Engineer: The site on this target, an antitoxin SocA-like Panacea domain-containing protein from Fusobacterium nucleatum, sets greasy helical side chains beside a largely polar loop. A binder has to cover the first without stranding the hydrogen-bonding groups of the second.

The target sequence is: MIYNIFKRSVKNMEKILNVAEYIFKEYYRISGEYIDEMKLQKLLYFSQRESLAILNKPMFSENFEGWKYGPVSREVRTYFTPKDGITTNTEDIKSENKYIINNIILEYGSLAS

The starting minibinder, 87 residues long, is: MSVVIDESMSIEELIEGLEKAYDELREIIEKGGPKEVEAARRYVLTQLVIAVLRFEKLEEKGLSEEEERRFFRAFDRAYLVVFGLED

Structure prediction before any mutation:
């Protein structure tokens, strides 16, 4: 049954807050600077877009809302703080997703927020 | 695309949402350009993920065999359109 196969794929997805925390830490590691929320939201959006393009699946299940300043996750907005990142418990993410995110940070991380 | 599947839907709303997603995606595939079609497929794919998560919670509360059958049919139809596998 198609549902069962797809459900297995869904269960392997990341949570957006885990991805956000990874971007926060990795951006700091690469650039030496703390990422602001607007840029974090953009890199999350680009990471999701890239996962869809390369892997034919979303990296995470949470939706973005269309705002005048670009796509925004309210959950990320709620828990993100400057310099401390995601202020609730997070877990490590899968290596294949780290690869995608690292490329996104390198390619788009210098863009203005 | 106007369909938004969310975590608060009843089983009937979920089935109807999937059927609407199918109908809207088919229309875009028929009438839209390549980039519009690709964006619509990706959007519906994200809605299918949410539909899985919502259906699991509804299943925990108990669903009739008829409700499950209707959900699986609607889900499969939307899935096949997303990946271009429909007849």

How do they meet?

Analyst: Every structure and outcome here is a computed prediction, untested by experiment. The binder's second helix lays L45, L48, V49 and V52 against the target's F6. From its third helix, F71, F72, F75 and Y79 cover the patch formed by the target's I2, Y3 and F6. Each variant mutates the best binder so far, called the reference, and is compared with it.

Engineer: Where does R42→K/I50→Y/L53→N stand relative to the starting design?

Analyst: Ahead in predicted binding, so it becomes the reference. On the second helix, K42 trades arginine's contact with target L52 for a hydrogen bond to target N56. Where I50 only grazed the loop, Y50 lies against the target's S61, E62 and N63 and hydrogen-bonds to its Q48. Position 53 shifts from target V10 to S61. Polar groups plausibly suit this edge, though no single mutation can take the credit.

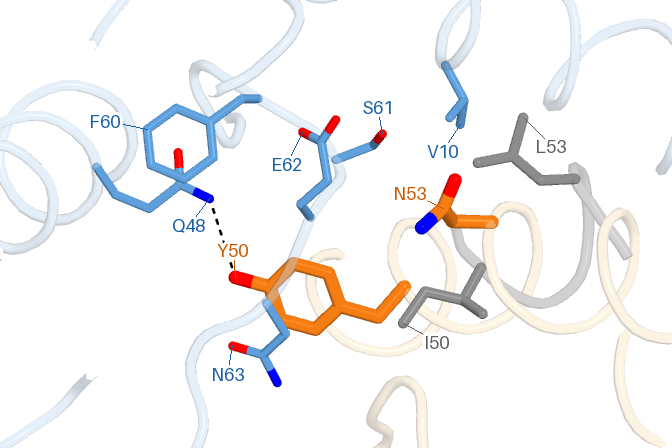
I50→Y and L53→N near target V10, Q48, S61 and N63, with old side chains gray, new ones orange and target residues blue. Only one of the repeated predictions is pictured each time, with dashes for its possible hydrogen bonds; the text counts only contacts that most of the models share.

Engineer: True or false: D6→S/V49→M strengthens binding.

Analyst: False; predicted binding gets far weaker, with no reliable placement on the target. The binder's loop residue D6 only brushed target N63, but V49 nestled among the target's F6, V10, M13, P58 and S61. Methionine may be too long for that hollow, although it isn't tested alone.

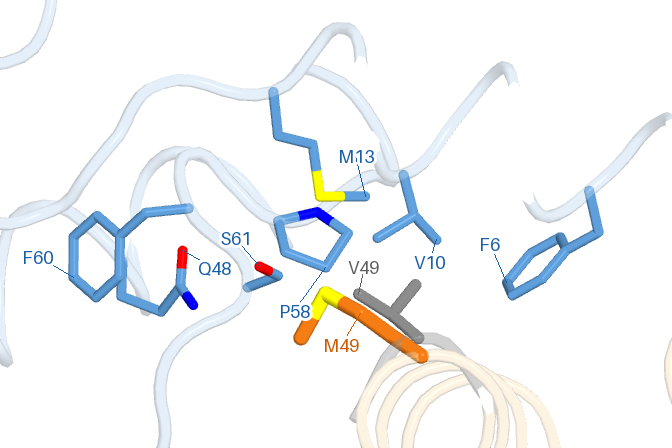
V49→M among target F6, V10, M13, P58 and S61.

Engineer: D76→N/A78→V: good idea or bad idea for binding?

Analyst: Good idea: predicted affinity rises, and both mutations carry forward. On the third helix, position 76 skims the target's I2 and Y3 before and after, while 78 has no steady contact either way. The contacts don't explain the gain; removing a charge beside a greasy patch is one possibility.

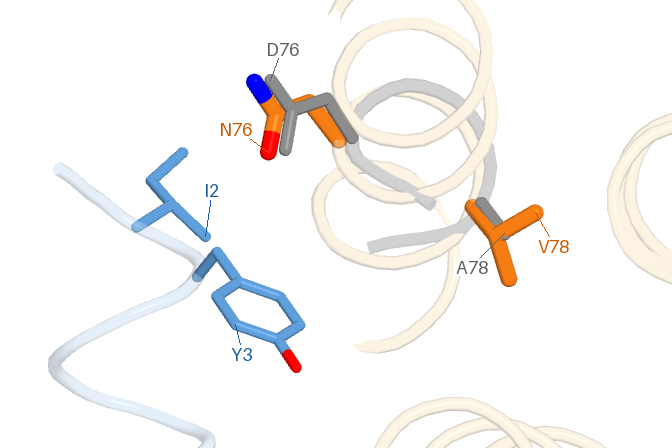
D76→N and A78→V, with target I2 and Y3.

Engineer: State whether V49→R/Y50→I is favourable or unfavourable for binding.

Analyst: Strongly unfavourable in the prediction, which finds no dependable pose. Arginine brings length and charge to valine's largely nonpolar hollow, and isoleucine removes the ring lying on the target's S61 and N63. Either could be responsible.

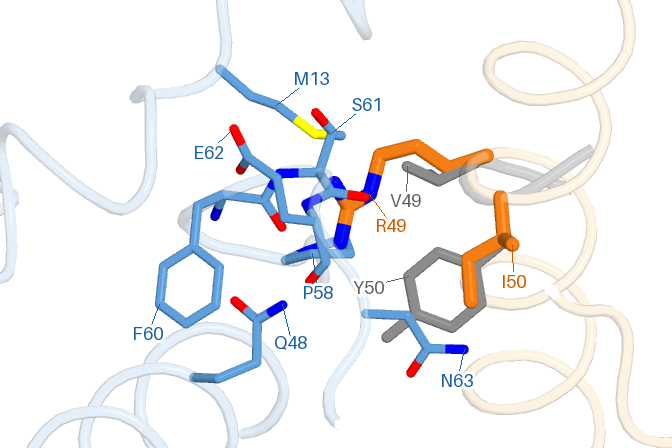
V49→R and Y50→I laid onto the reference pose, near target M13, P58, S61 and N63.

Engineer: True or false: N53→M would cost the binder some binding.

Analyst: True, some predicted binding is lost. N53 hydrogen-bonds to target S61, including its backbone, whereas methionine merely rests against the target's V10 and S61. This lone mutation suggests that hydrogen bonding is worth more here than greasy contact.

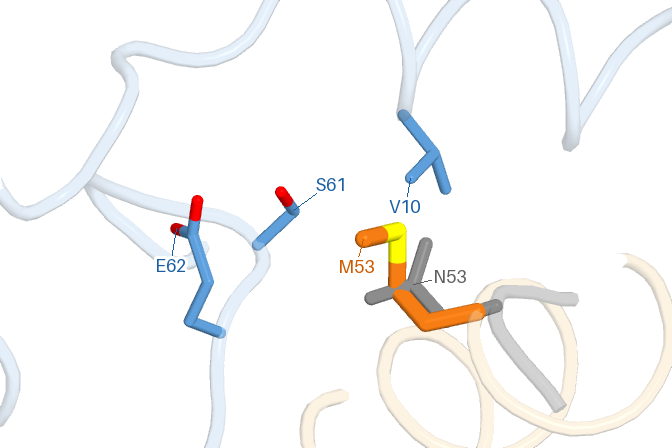
N53→M beside target V10, S61 and E62.

Engineer: Where does K42→M/E56→L stand against the reference?

Analyst: Behind it in modelled binding. K42 now only skirts the target's L52, A53 and N56, while methionine settles against its Y45, Q48, R49 and F64. Farther along the second helix, L56 still touches target K7 but loses glutamate's salt bridge to it and hydrogen bond to target Y3. Binder E38 gains a hydrogen bond to target Y45, while binder I5 loses its backbone bond to target N63. The new contacts apparently don't repay the losses.

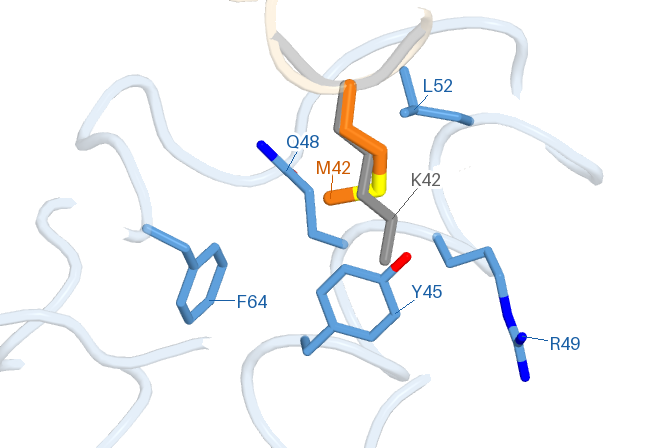
K42→M with the old binder laid onto the new pose, near target Y45, Q48, R49 and F64.

Engineer: True or false: V49→Y/F72→D strengthens binding.

Analyst: False; computed binding gets weaker. Tyrosine keeps most of valine's neighbours, exchanging target S61 for S9, but aspartate gives up the third-helix contact that F72 made with target Y3. That lost aromatic cover, or crowding at 49, may outweigh fresh contacts near the binder's N-terminus.

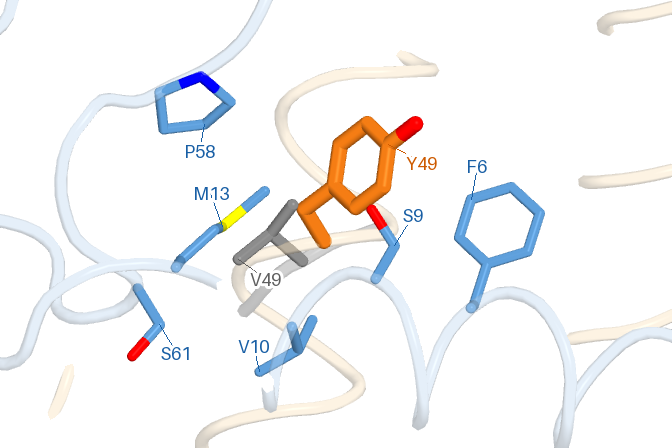
V49→Y among target F6, S9, V10, M13 and P58.

Engineer: T46→N/L48→H: good idea or bad?

Analyst: Bad idea; predicted binding drops sharply, and the pose becomes uncertain. On the second helix, T46 hardly reached the target's L52 and P58, while L48 leaned on its F6. Polar histidine is probably a poor partner for that ring, though asparagine may contribute.

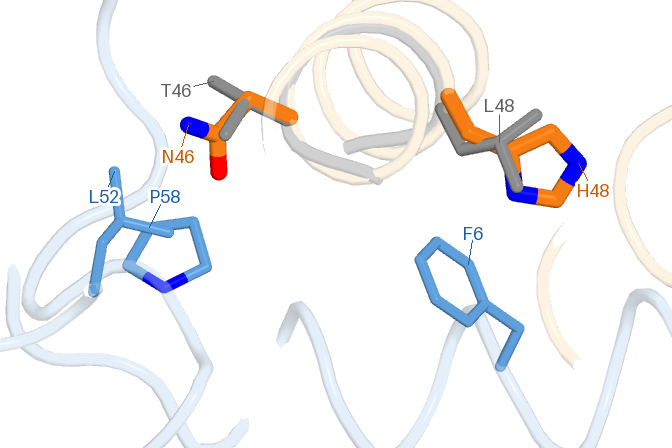
T46→N and L48→H laid onto the reference pose, with target F6, L52 and P58.

Engineer: State whether K42→R is favourable or unfavourable.

Analyst: Unfavourable, by a large predicted margin. Restoring the starting arginine keeps the positive charge and the same glancing contact with the target's L52, A53 and N56. Lysine is preferred in this background, but the contacts don't show why.

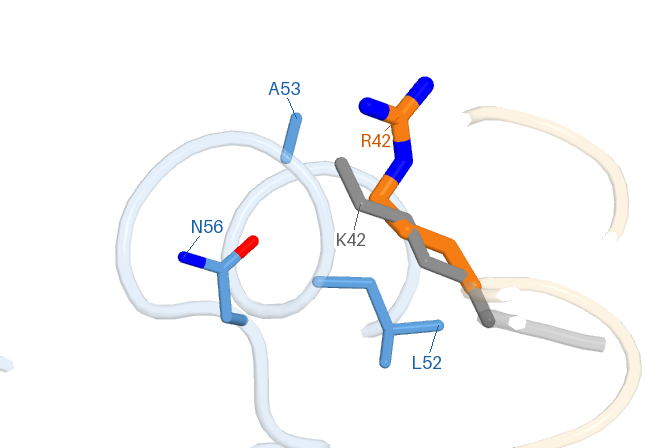
K42→R beside target L52, A53 and N56.

Engineer: True or false: Y50→R/N53→Y/F71→N would cost some binding.

Analyst: True, much of the predicted binding is lost, and no trustworthy complex emerges. The variant replaces the ring lying on the target's S61 and N63, the amide bonded to its S61, and a third-helix ring against its Y3. Disturbing the polar and greasy patches together may be too much.

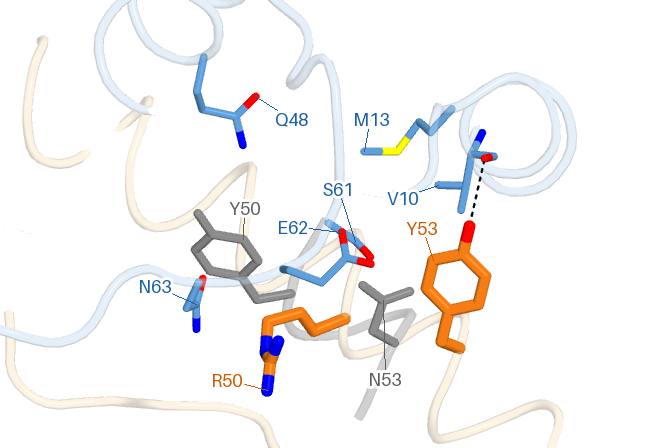
Y50→R and N53→Y near target V10, Q48, S61 and N63.

Engineer: Where does L48→N/Y50→I stand?

Analyst: Far behind the reference in predicted binding, without a settled pose. Asparagine withdraws leucine's nonpolar cover from target F6, and isoleucine lacks tyrosine's reach along the target's S61 and N63. Both are plausible liabilities, but their shares can't be separated.

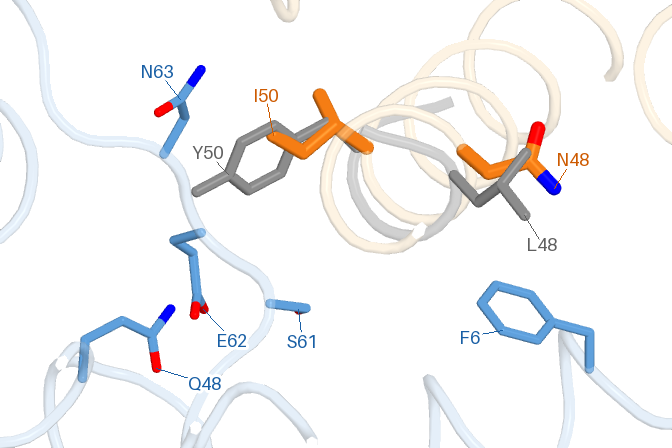
L48→N and Y50→I laid onto the reference pose, with target F6, S61 and N63.

Engineer: True or false: I5→V/Y50→K/Y79→H strengthens binding.

Analyst: False; binding is expected to be far weaker, and the binder can't be placed reliably. Its loop residue I5 bonded to target N63 through the backbone, which valine could also do. Suspicion therefore falls more on losing the tyrosines, Y50 from the target's loop and Y79 from its I2 and F6.

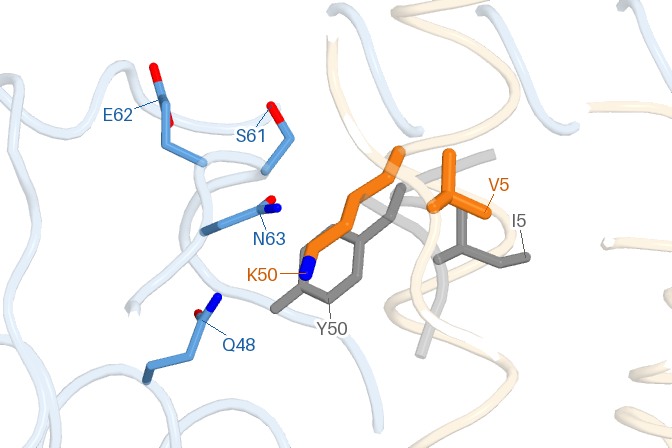
I5→V and Y50→K near target Q48, S61, E62 and N63.

Engineer: L45→I/Y79→F: good idea or bad?

Analyst: Bad idea; modelled binding falls steeply. L45 sat against target F6, whereas isoleucine only grazes the target's F6 and N56. F79 retains tyrosine's contacts with the target's I2 and F6. That points toward side-chain shape at 45, without ruling out the missing hydroxyl at 79.

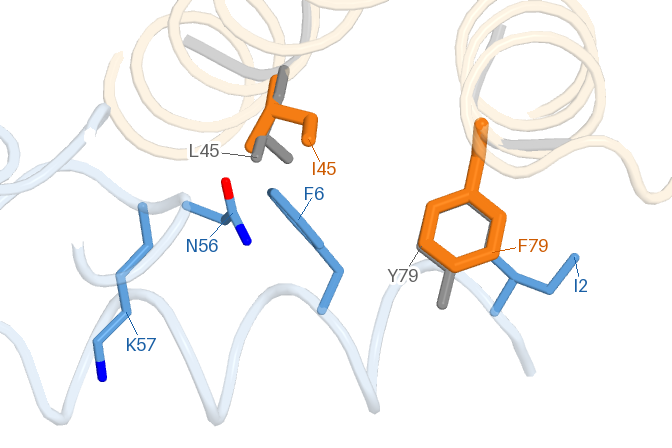
L45→I and Y79→F with target I2, F6 and N56.

Engineer: State whether V49→I is favourable or unfavourable.

Analyst: Markedly unfavourable for predicted binding. Isoleucine touches the same target residues as valine, F6, V10, M13, P58 and S61, so the contacts alone offer no explanation. The hollow may be too snug for even one extra carbon.

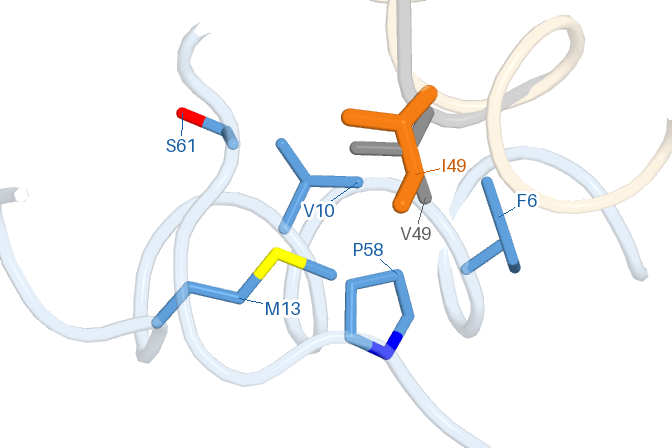
V49→I among target F6, V10, M13, P58 and S61.

Engineer: True or false: K42→Q/L45→H/L48→F would cost some binding.

Analyst: True, the computed loss is large, and no convincing pose remains. Glutamine removes a charge at the rim, near target N56, while both leucines against target F6 become rigid rings. Those may fit around F6 less well, but no mutation is isolated here.

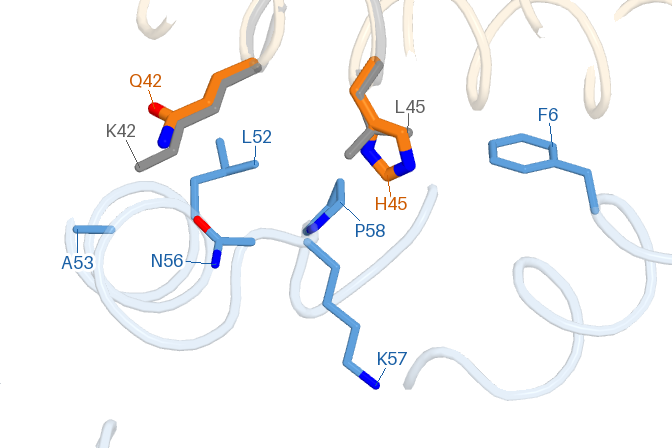
K42→Q and L45→H laid onto the reference pose, near target F6, L52, N56 and P58.

Engineer: Where does L48→F/V52→L/Y79→W stand?

Analyst: Behind the reference in predicted binding, and in a different pose. F48 loses leucine's hold on target F6. Position 52 leaves the target's Y3, F6, K7 and V10 for its Y45 and R49. W79 moves from the target's I2 and F6 to its L52 and P58, hydrogen-bonding to the backbone of its S61. Enlarging all three side chains may prevent the original fit.

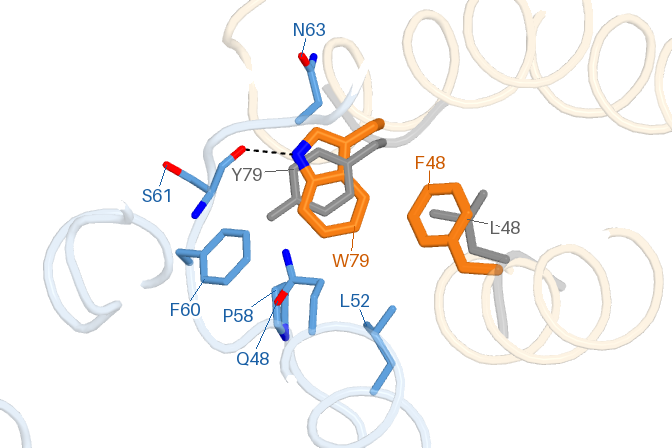
L48→F and Y79→W with the old binder laid onto the new pose, near target L52, P58 and S61.

Engineer: True or false: T46→F/F75→Y strengthens binding.

Analyst: False; predicted binding is much weaker, with the placement unresolved. T46 had little contact with the target's L52 and P58, while F75 pressed against its Y3 and F6. A bulky ring at 46 might crowd the interface, or the hydroxyl at 75 might be buried without a partner.

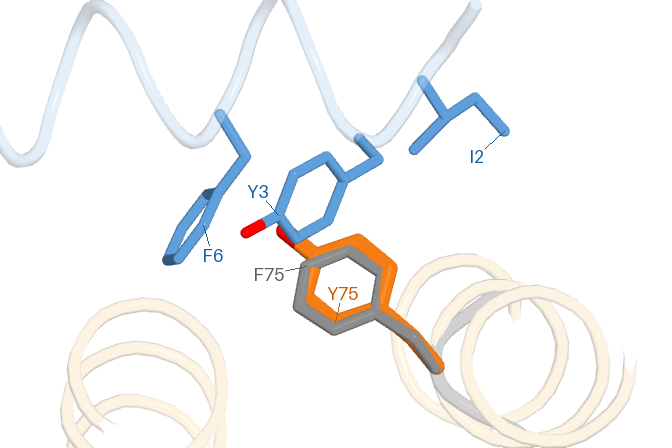
F75→Y laid onto the reference pose, with target I2, Y3 and F6.

Engineer: E56→Q/F71→L/F75→S: good idea or bad?

Analyst: Bad idea; expected binding drops a long way, and no clear pose is found. All three original residues touched target Y3. The variant removes two rings around it, along with the charge that paired with target K7, probably leaving that end of the interface poorly held.

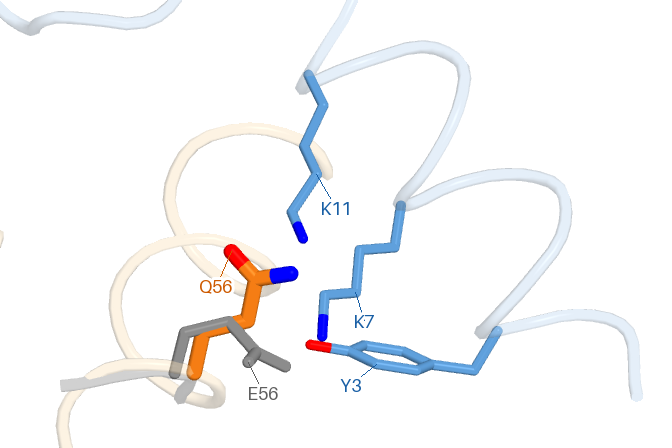
E56→Q laid onto the reference pose, near target Y3, K7 and K11.

Engineer: True or false: T46→L would cost some binding.

Analyst: False; it gains a great deal of predicted binding and becomes the reference. Threonine scarcely reached the target's L52 and P58, whereas leucine rests on that proline. Binder F83 also picks up target F6. Leucine's nonpolar reach and its preference for helices may both help seat the binder.

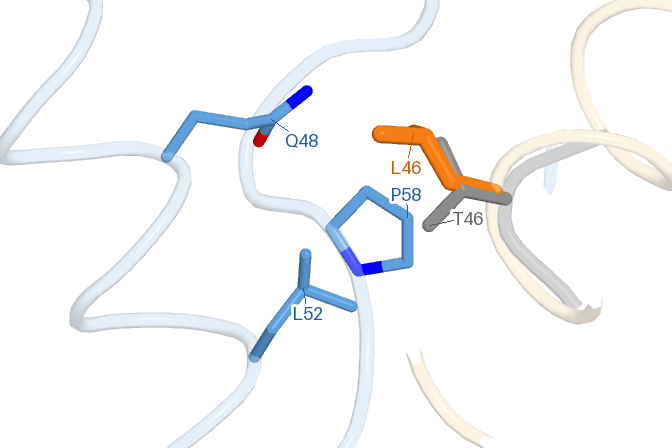
T46→L beside target Q48, L52 and P58.

Engineer: Which design is best overall?

Analyst: That one, carrying R42→K/T46→L/I50→Y/L53→N/D76→N/A78→V. It is predicted to bind far better than the start, with a confidently modelled interface.

Its sequence is: MSVVIDESMSIEELIEGLEKAYDELREIIEKGGPKEVEAARKYVLLQLVYAVNRFEKLEEKGLSEEEERRFFRAFNRVYLVVFGLED

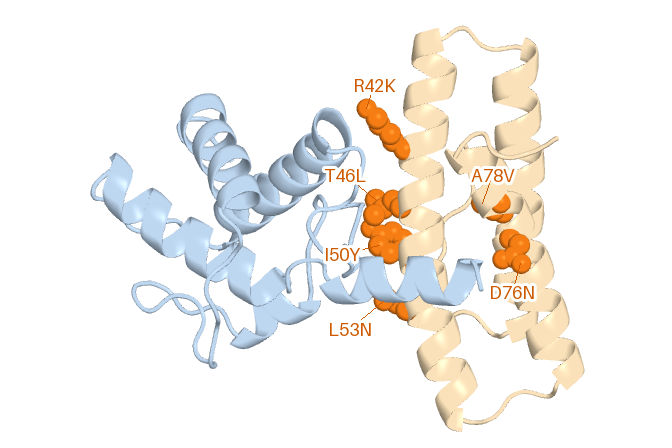
The whole final complex, with the target pale blue, the binder pale orange and side chains that differ from the start as orange spheres.

Engineer: What does this target want from a binder?

Analyst: The predictions favour a closely fitted nonpolar centre: valine at binder position 49, leucine at 46 against target P58, and L45, L48 and V52 around target F6. They also favour keeping the binder's aromatic F71, F72, F75 and Y79 over the target's I2, Y3 and F6.

At the edges they favour lysine at 42, tyrosine at 50 along the target's loop, asparagine at 53 bonding to target S61, and glutamate at 56 pairing with the target's K7 and Y3. Binder N76 and V78 help as a pair, for unclear reasons. Only the preferences at 42, 46, 49 and 53 rest on single mutations; the others are inferred from combinations.

The predictions argue against enlarging 49, putting polar groups or bulky rings in place of the leucines on target F6, stripping aromatic cover from target Y3, and trading edge hydrogen bonds for greasy contact. Even conservative swaps, such as V49→I and K42→R, carry a large predicted cost.